Substitutions in an antibody Fv directed at a mussel Egalitarian homolog

The starting design was an antibody Fv modelled against egalitarian protein homolog isoform X5 from Mytilus californianus, using a sequence that may cover just one domain. Every structure and binding effect described here was computed, not measured. Residues are numbered sequentially along each chain.

Target: MAAKYDGAGEQNKQTKNYILISSNEEAKELFKRIDTNKHNIATLGLDVEAVELGSSWKGVVSIVQIKIQDKPPYLIDIYGSKIDLKATLFNDIMKSEEIEKVIHDPRNDSSMLYETYKTEMRNVFDTQVDRNF

Starting design: VH: EVKLQESGPGLVAPSQSLSITCTVSGFSLTDYKVNWVRQPPGKGLEWLGMILYSGSTYYNSALKSRLSISKDNSKSQVFLKMNSLQTDDTARYYCARGRGHTYRTGLAYWGQGTSVTVSS VL: DIELTQSPASLAVSLGQRATISCRASKSLNVFGYDTLFWYQQKPGQPPKLLIYLASKLESGVPDRFWGSGSGTDFTLNIHPVEEEDAATYYCQHAFPRTATFGAGTKLEIK

Predicted structure:
Amino acid sequence: MAAKYDGAGEQNKQTKNYILISSNEEAKELFKRIDTNKHNIATLGLDVEAVELGSSWKGVVSIVQIKIQDKPPYLIDIYGSKIDLKATLFNDIMKSEEIEKVIHDPRNDSSMLYETYKTEMRNVFDTQVDRNF
Amino acid sequence: EVKLQESGPGLVAPSQSLSITCTVSGFSLTDYKVNWVRQPPGKGLEWLGMILYSGSTYYNSALKSRLSISKDNSKSQVFLKMNSLQTDDTARYYCARGRGHTYRTGLAYWGQGTSVTVSS
Amino acid sequence: DIELTQSPASLAVSLGQRATISCRASKSLNVFGYDTLFWYQQKPGQPPKLLIYLASKLESGVPDRFWGSGSGTDFTLNIHPVEEEDAATYYCQHAFPRTATFGAGTKLEIK
Repeated sequence: MAAKYDGAGEQNKQTKNYILISSNEEAKELFKRIDTNKHNIATLGLDVEAVELGSSWKGVVSIVQIKIQDKPPYLIDIYGSKIDLKATLFNDIMKSEEIEKVIHDPRNDSSMLYETYKTEMRNVFDTQVDRNF
Repeated sequence: EVKLQESGPGLVAPSQSLSITCTVSGFSLTDYKVNWVRQPPGKGLEWLGMILYSGSTYYNSALKSRLSISKDNSKSQVFLKMNSLQTDDTARYYCARGRGHTYRTGLAYWGQGTSVTVSS
Repeated sequence: DIELTQSPASLAVSLGQRATISCRASKSLNVFGYDTLFWYQQKPGQPPKLLIYLASKLESGVPDRFWGSGSGTDFTLNIHPVEEEDAATYYCQHAFPRTATFGAGTKLEIK
């Protein structure tokens, strides 16, 4: 079932199952909130989507999805909204041992994020294989 | 080869403090977390807490006020301190590590444990 | 905090038969698609030995006559066929990123 989220709020009058992040200001606030609440947020789900995937499994990062337990997923519109994750606490959170990142097939996602943002990740659980960065 | 070995005082009087050292080899404390677990004679296992490679610590909520875990990365040692001992703190104390870097691998490596008796 | 309830507290099983040990959690142990529930065997005078991780995955070197099943809040450890060397106490354990809890244990005796 497809989910739709409004970046203006986490809850809206419609039944929405995601929160759209469509500006640099919203992205900064999201990662600041995660960092500020890290004692309550011990695990994040992470997924990366790309457009124009090439034969080398590489494309332009289009969307980064962040899932916090008991909340709708956040969809960060990187490409369409020209969001610069380097200007947020994203890399700090990815490197943090305090917050676990759960990734399905992190080889692909980790490669794209590293090539785009020079993101180094720690405390990563690969849902296919127990791999750590 | 991954090894963990506990050493402690053996016998301690009530109201005193317990200090136990876990000496590790075959891995770096900058890469792995270490857990502490105890087992009273004839009873079950009780998780006490852990120290992350960063030095951050987490404790069993029931014992948190009396526990302190620390480490010395250069000496490959992890320390457990417990204050205000009572006779029901008598137990075998273990340090343990997961196979991987995450908690999702369970505790694959254990020391032999050290016996601590709290008695006057 | 999460409570783990093991049952039975003890059981006696004949050689070659099946032993089934239950572990129930006070709330779901699923964290992003995996149940963070573990099973350990402990023989007298020895530290615990990890058998099963993530509810159903067999730890290296453990015979496949051991297996875990269940999800969410209800889990089982199965041993079939039971052998003499399986006389031990078995513990379930959950872990989250910053905490862990053991069940009270189940003693298995061979008839």

The heavy chain sat over an acidic target loop, with CDR-H2 against Glu97 and Glu98, and heavy-chain Tyr103 and Arg104 of CDR-H3 meeting target Glu100. Light-chain Phe32 lay across the target's strands, while light-chain Tyr34 and Leu54 touched target Phe125. In CDR-L3, light-chain Pro97 and Arg98 rested against target Ala42.

For this binder, heavy-chain serine 54 to asparagine was predicted to be binding-neutral. The backbone hydrogen bond with target Glu97 survived, while the serine's side-chain bond gave way to packing. Nearby, heavy-chain Leu52 lost target Glu97 and heavy-chain Tyr53 lost target Arg122, suggesting some slack in this part of CDR-H2. The serine stayed.

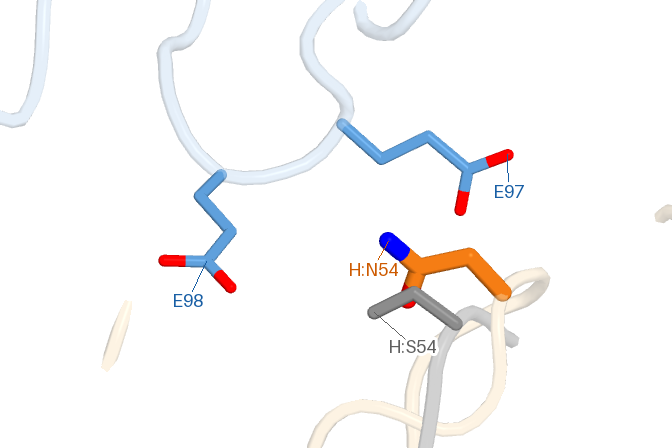
Heavy-chain serine 54 to asparagine, with the old side chain gray, the new one orange, and target Glu97 and Glu98 blue. These views use one predicted model apiece and draw its polar contacts as dashes; the text follows the consensus of the predictions, so the two can differ.

With heavy-chain serine 56 to glycine, the Fv was expected to bind much as before. Removing the hydroxyl cost a hydrogen bond to target Glu98, apparently one of little value, as often happens where water competes. The starting design remained the best design so far.

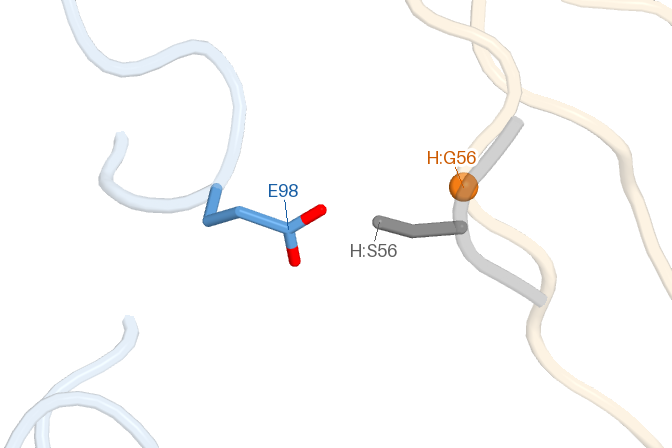
Heavy-chain serine 56 to glycine, beside target Glu98.

I read the next mutant, heavy-chain lysine 33 to arginine with light-chain phenylalanine 32 to glutamine, as a predicted gain for binding. The phenylalanine in CDR-L1 had offered only packing. Glutamine still lay against target Thr43, Leu44 and Val102, but also hydrogen-bonded to the backbone of target Thr43, Gly45 and Lys67. It and light-chain Asn30 formed backbone hydrogen bonds with target Gln69, although CDR-H2 shed some contacts. The arginine in CDR-H1 only grazed target Asn123, where lysine had made no steady contact. I suspect the amide mattered more, by satisfying exposed backbone groups, but neither substitution was tested alone. Both were carried forward.

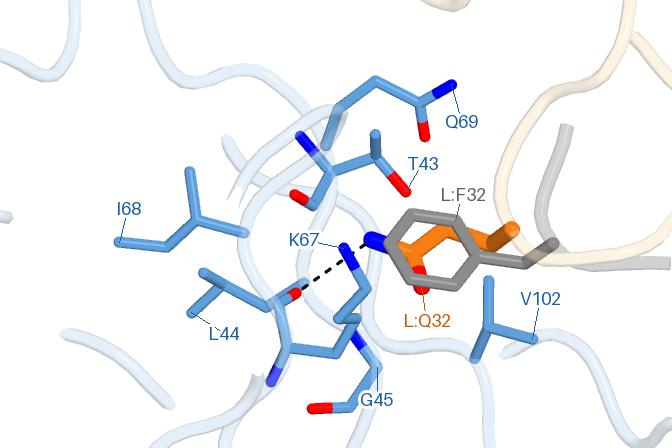
Light-chain phenylalanine 32 to glutamine, among target Thr43, Leu44, Gly45, Lys67, Gln69 and Val102.

Checked in silico, heavy-chain arginine 104 to asparagine with light-chain tyrosine 53 to asparagine looked like a severe downgrade. The arginine had formed a salt bridge with target Glu100 and leaned on target Phe125, while the framework tyrosine had touched target Phe133. The mutant could not be placed reliably and was dropped. A short, neutral asparagine would presumably replace neither side chain well.

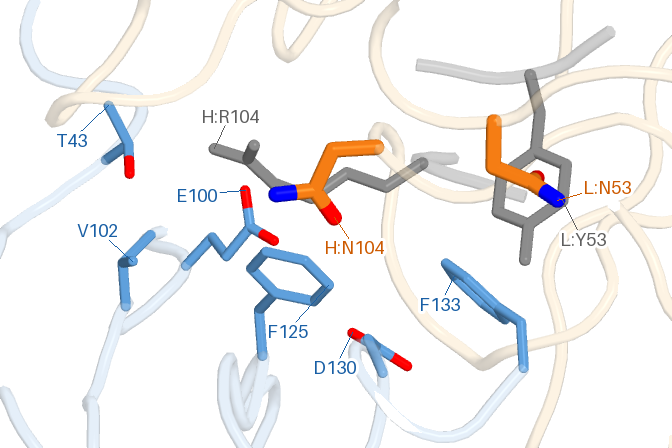
Heavy-chain arginine 104 and light-chain tyrosine 53, each to asparagine, with target Glu100, Phe125 and Phe133.

For the mutant combining heavy-chain tyrosine 58 to histidine with light-chain glutamine 32 to arginine, predicted binding deteriorated sharply, and neither was kept. The tyrosine had hydrogen-bonded to target Glu98, and the glutamine to the target backbone. No trustworthy arrangement emerged to show what replaced them. Arginine is longer than glutamine and lacks its acceptor oxygen, so it may have fitted poorly, though the histidine could share the blame.

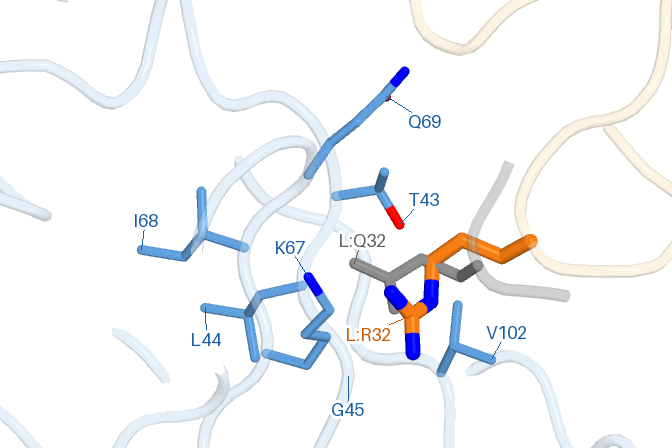
Light-chain glutamine 32 to arginine, with target Thr43, Gly45, Lys67 and Gln69.

Heavy-chain arginine 33 to glycine with light-chain proline 97 to phenylalanine greatly hindered modelled binding and was discarded. The arginine had only brushed target Asn123, whereas the proline had nestled against target Ala42 and Thr43. The new complex was too uncertain to interpret, but a bulky ring might have disturbed CDR-L3, and glycine might have loosened CDR-H1.

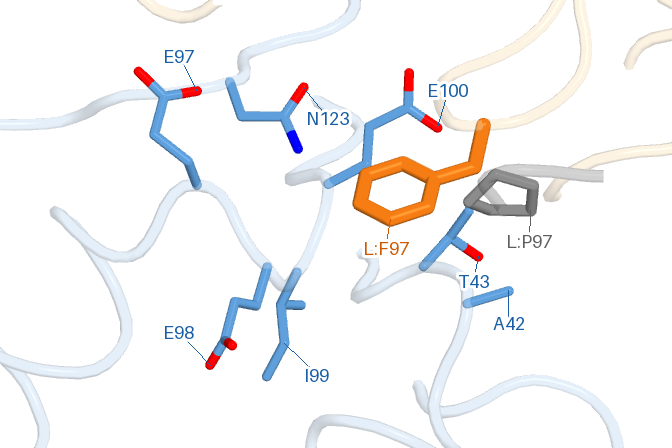
Light-chain proline 97 to phenylalanine, near target Ala42, Thr43, Glu98 and Asn123.

With light-chain asparagine 30 to tryptophan, the Fv was predicted to bind about as avidly as the best design so far, so asparagine stayed. The backbone hydrogen bond with target Gln69 persisted, and the indole found nothing to pack against. Elsewhere, heavy-chain Leu52 and Tyr53 recovered contacts with target Glu97, while heavy-chain Tyr58 lost its bond to target Glu98.

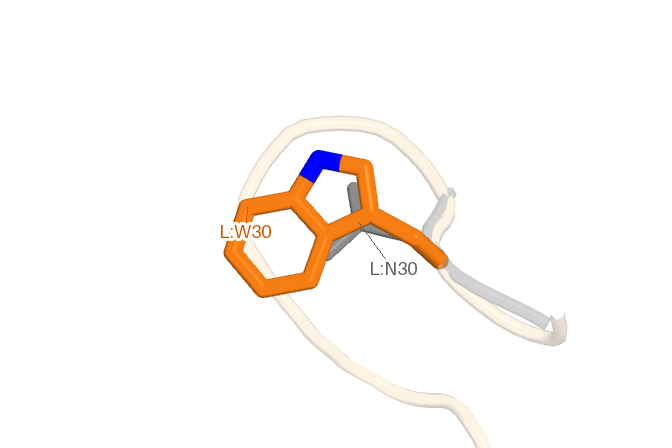
Light-chain asparagine 30 to tryptophan, with no target residue near enough to be drawn.

The way I saw it, heavy-chain tyrosine 53 to leucine with heavy-chain glycine 100 to arginine was a computed gain for binding. Leucine kept little of the tyrosine's packing against target Glu97. In CDR-H3, however, where glycine had scarcely reached target Asn132, arginine made a salt bridge with target Asp130. That charge pair seemed the likelier cause, although it was not tested separately. Both substitutions joined the best design so far.

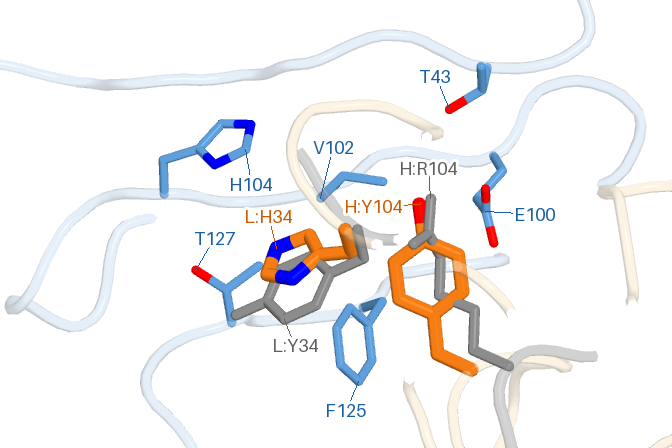
Heavy-chain arginine 104 to tyrosine and light-chain tyrosine 34 to histidine, with target Glu100, Phe125 and Thr127.

Just before that mutant, and so on the design still carrying heavy-chain Tyr53 and Gly100, came heavy-chain arginine 104 to tyrosine with light-chain tyrosine 34 to histidine, which in silico looked like a major downgrade and was not kept. Tyrosine could not reproduce the arginine's salt bridge with target Glu100. The original light-chain tyrosine had covered target Phe125 and Thr127 and bonded to the latter's backbone, a job the smaller histidine may have done poorly. Without a dependable model of the complex, both explanations remained guesses. The best design so far after these mutants was therefore the one with heavy-chain Leu53 and Arg100.

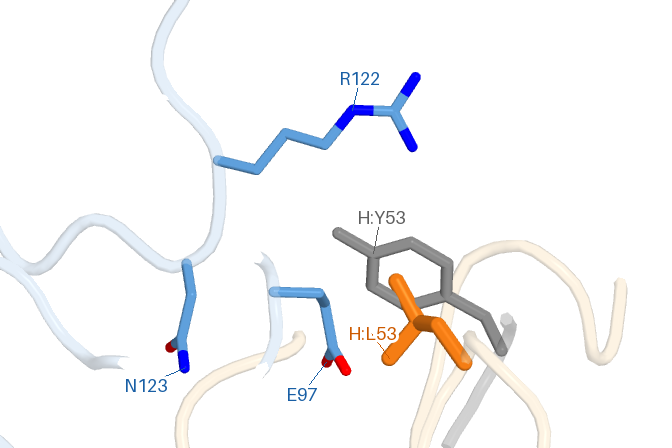
Heavy-chain tyrosine 53 to leucine, near target Glu97, Arg122 and Asn123.

For heavy-chain arginine 100 to lysine with light-chain valine 31 to glycine, predicted binding deteriorated, and the pair was set aside. Lysine kept the charge but lost the salt bridge with target Asp130, hinting that arginine's reach or shape mattered. The glycine gave up valine's faint contact with target Thr43, and neighbouring light-chain Gln32 lost its backbone bond with target Gln69, perhaps because the loop became more flexible.

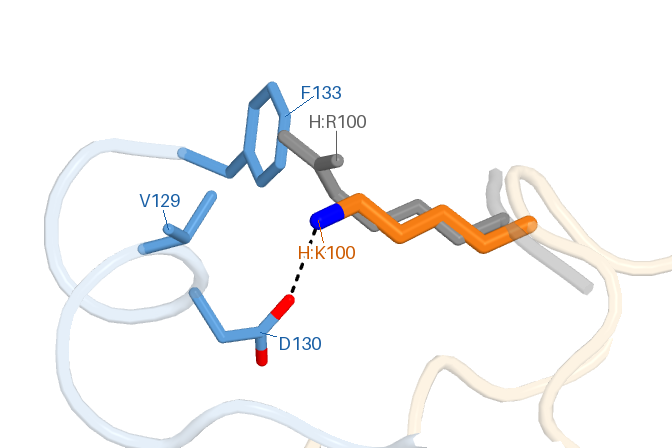
Heavy-chain arginine 100 to lysine, with target Val129, Asp130 and Phe133.

For this binder, heavy-chain arginine 104 to lysine with light-chain leucine 54 to methionine was predicted to hinder binding badly. Yet lysine preserved both the salt bridge with target Glu100 and the packing against target Phe125. The methionine in CDR-L2 touched that ring more fully than leucine had, and heavy-chain Thr102 joined in. The contacts did not explain the loss, and neither substitution was retained.

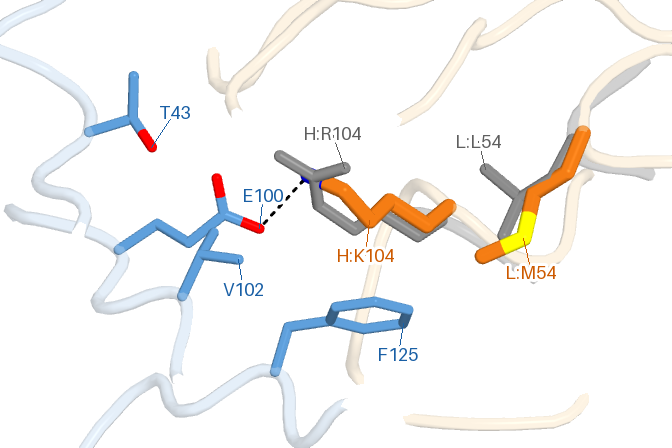
Heavy-chain arginine 104 to lysine and light-chain leucine 54 to methionine, with target Glu100, Val102 and Phe125.

With heavy-chain serine 56 to aspartate and light-chain proline 97 to leucine, the Fv was expected to bind far less avidly. Aspartate lost the serine's bond to target Glu98, plausibly through repulsion from the acidic loop, and heavy-chain Tyr58 let go of that residue too. Leucine held target Ala42 but not Thr43. Light-chain Phe96 now touched both, while light-chain Arg98 lost target Lys38 and Ala42, suggesting a shifted CDR-L3. This mutant was also dropped.

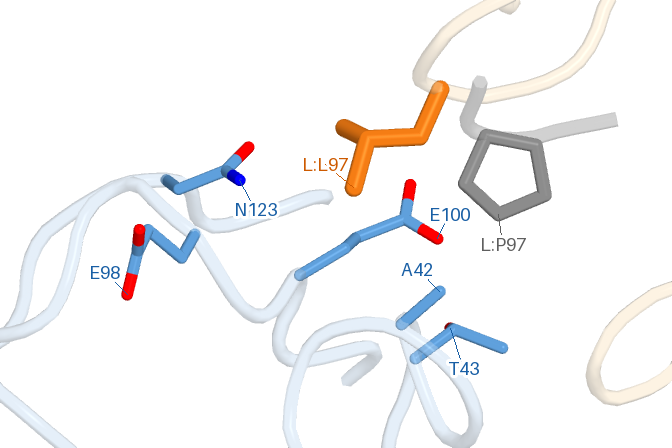
Light-chain proline 97 to leucine, beside target Ala42, Thr43 and Glu98.

To my eye, heavy-chain serine 54 to lysine was a gain for predicted binding. In the best design so far, the serine had bonded to target Glu98. Lysine instead lay along target Glu97 and Arg122 and made a backbone hydrogen bond with that glutamate, as did heavy-chain Leu53 and Gly55. Heavy-chain Arg33 gained a bond to target Asn123, while heavy-chain Ser56 lost its bond to target Glu98. Better seating of CDR-H2 apparently outweighed the like charge of nearby target Arg122, and the lysine was carried forward.

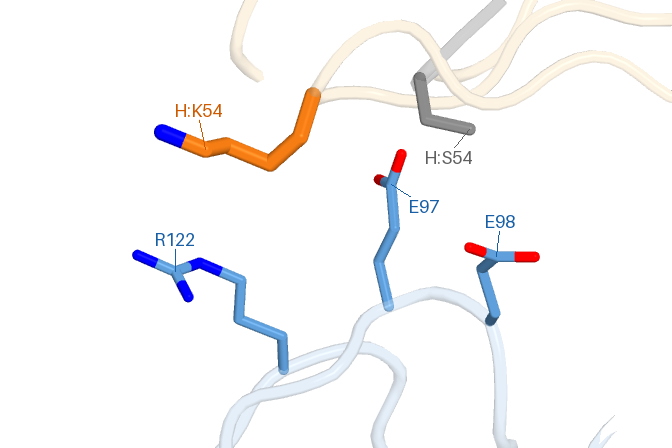
Heavy-chain serine 54 to lysine, with target Glu97, Glu98 and Arg122.

Checked in silico on its own, light-chain proline 97 to tyrosine looked like a large downgrade. Tyrosine bonded to target Asn123 and the backbone of target Glu97 and Glu98, but ceded target Ala42 and Thr43 to light-chain Phe96. Heavy-chain Arg33 lost its bond to target Asn123, and heavy-chain Ser56 its packing against target Glu97. I inferred that proline's compact, rigid shape was worth more than the new bonds. Proline stayed.

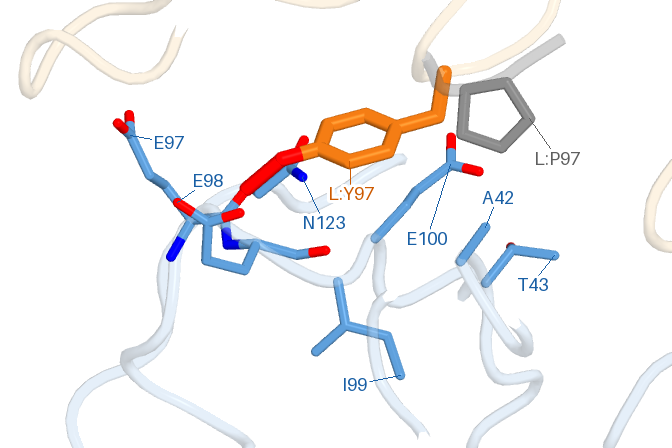
Light-chain proline 97 to tyrosine, among target Ala42, Thr43, Glu97, Glu98 and Asn123.

For the heavy-chain tyrosine 103 to tryptophan mutant, computed binding worsened, and tyrosine was kept. Either ring packed against target Glu100 and hydrogen-bonded to it, so the contacts offered no clear reason for the difference.

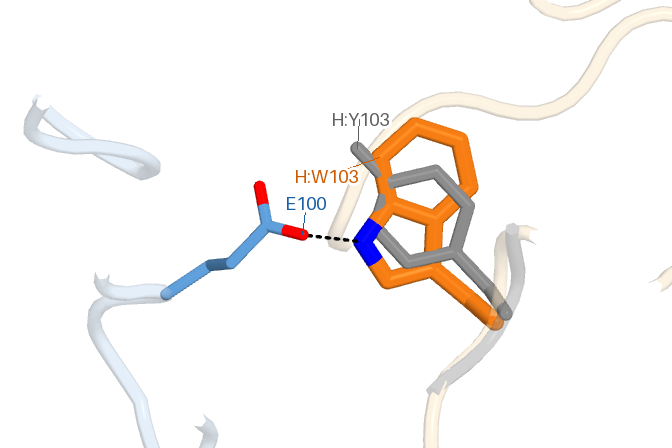
Heavy-chain tyrosine 103 to tryptophan, beside target Glu100.

The best design overall carried heavy-chain Arg33, Leu53, Lys54 and Arg100 with light-chain Gln32. It was predicted to bind far better than the start, through a confidently modelled interface.

Final design: VH: EVKLQESGPGLVAPSQSLSITCTVSGFSLTDYRVNWVRQPPGKGLEWLGMILLKGSTYYNSALKSRLSISKDNSKSQVFLKMNSLQTDDTARYYCARGRRHTYRTGLAYWGQGTSVTVSS VL: DIELTQSPASLAVSLGQRATISCRASKSLNVQGYDTLFWYQQKPGQPPKLLIYLASKLESGVPDRFWGSGSGTDFTLNIHPVEEEDAATYYCQHAFPRTATFGAGTKLEIK

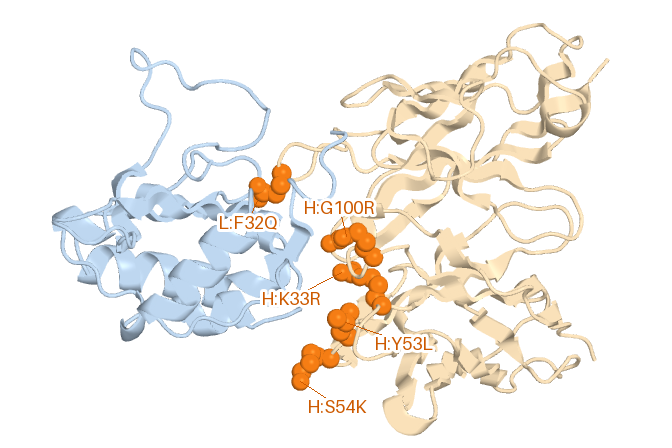
The final complex, with the target pale blue, the binder pale orange, and side chains that differ from the start as orange spheres.

Taken together, the predictions favored a binder that met this target's acidic residues with arginine and its exposed backbone with hydrogen bonds. That meant heavy-chain Arg104 and Tyr103 at target Glu100, heavy-chain Arg100 at target Asp130, heavy-chain Lys54 with CDR-H2 seated on target Glu97, and the amide of light-chain Gln32 against the target's strands. Light-chain Tyr34 supplied an aromatic partner for target Phe125, and light-chain Pro97 a compact one for target Ala42 and Thr43. There was some latitude at light-chain 30, and for glycine at heavy-chain 56. The predictions disfavored bulk at light-chain 97 and tryptophan at heavy-chain 103. On evidence from paired substitutions only, they also argued against aspartate beside the acidic loop, arginine at light-chain 32, and replacing heavy-chain Arg100 or Arg104, even with lysine.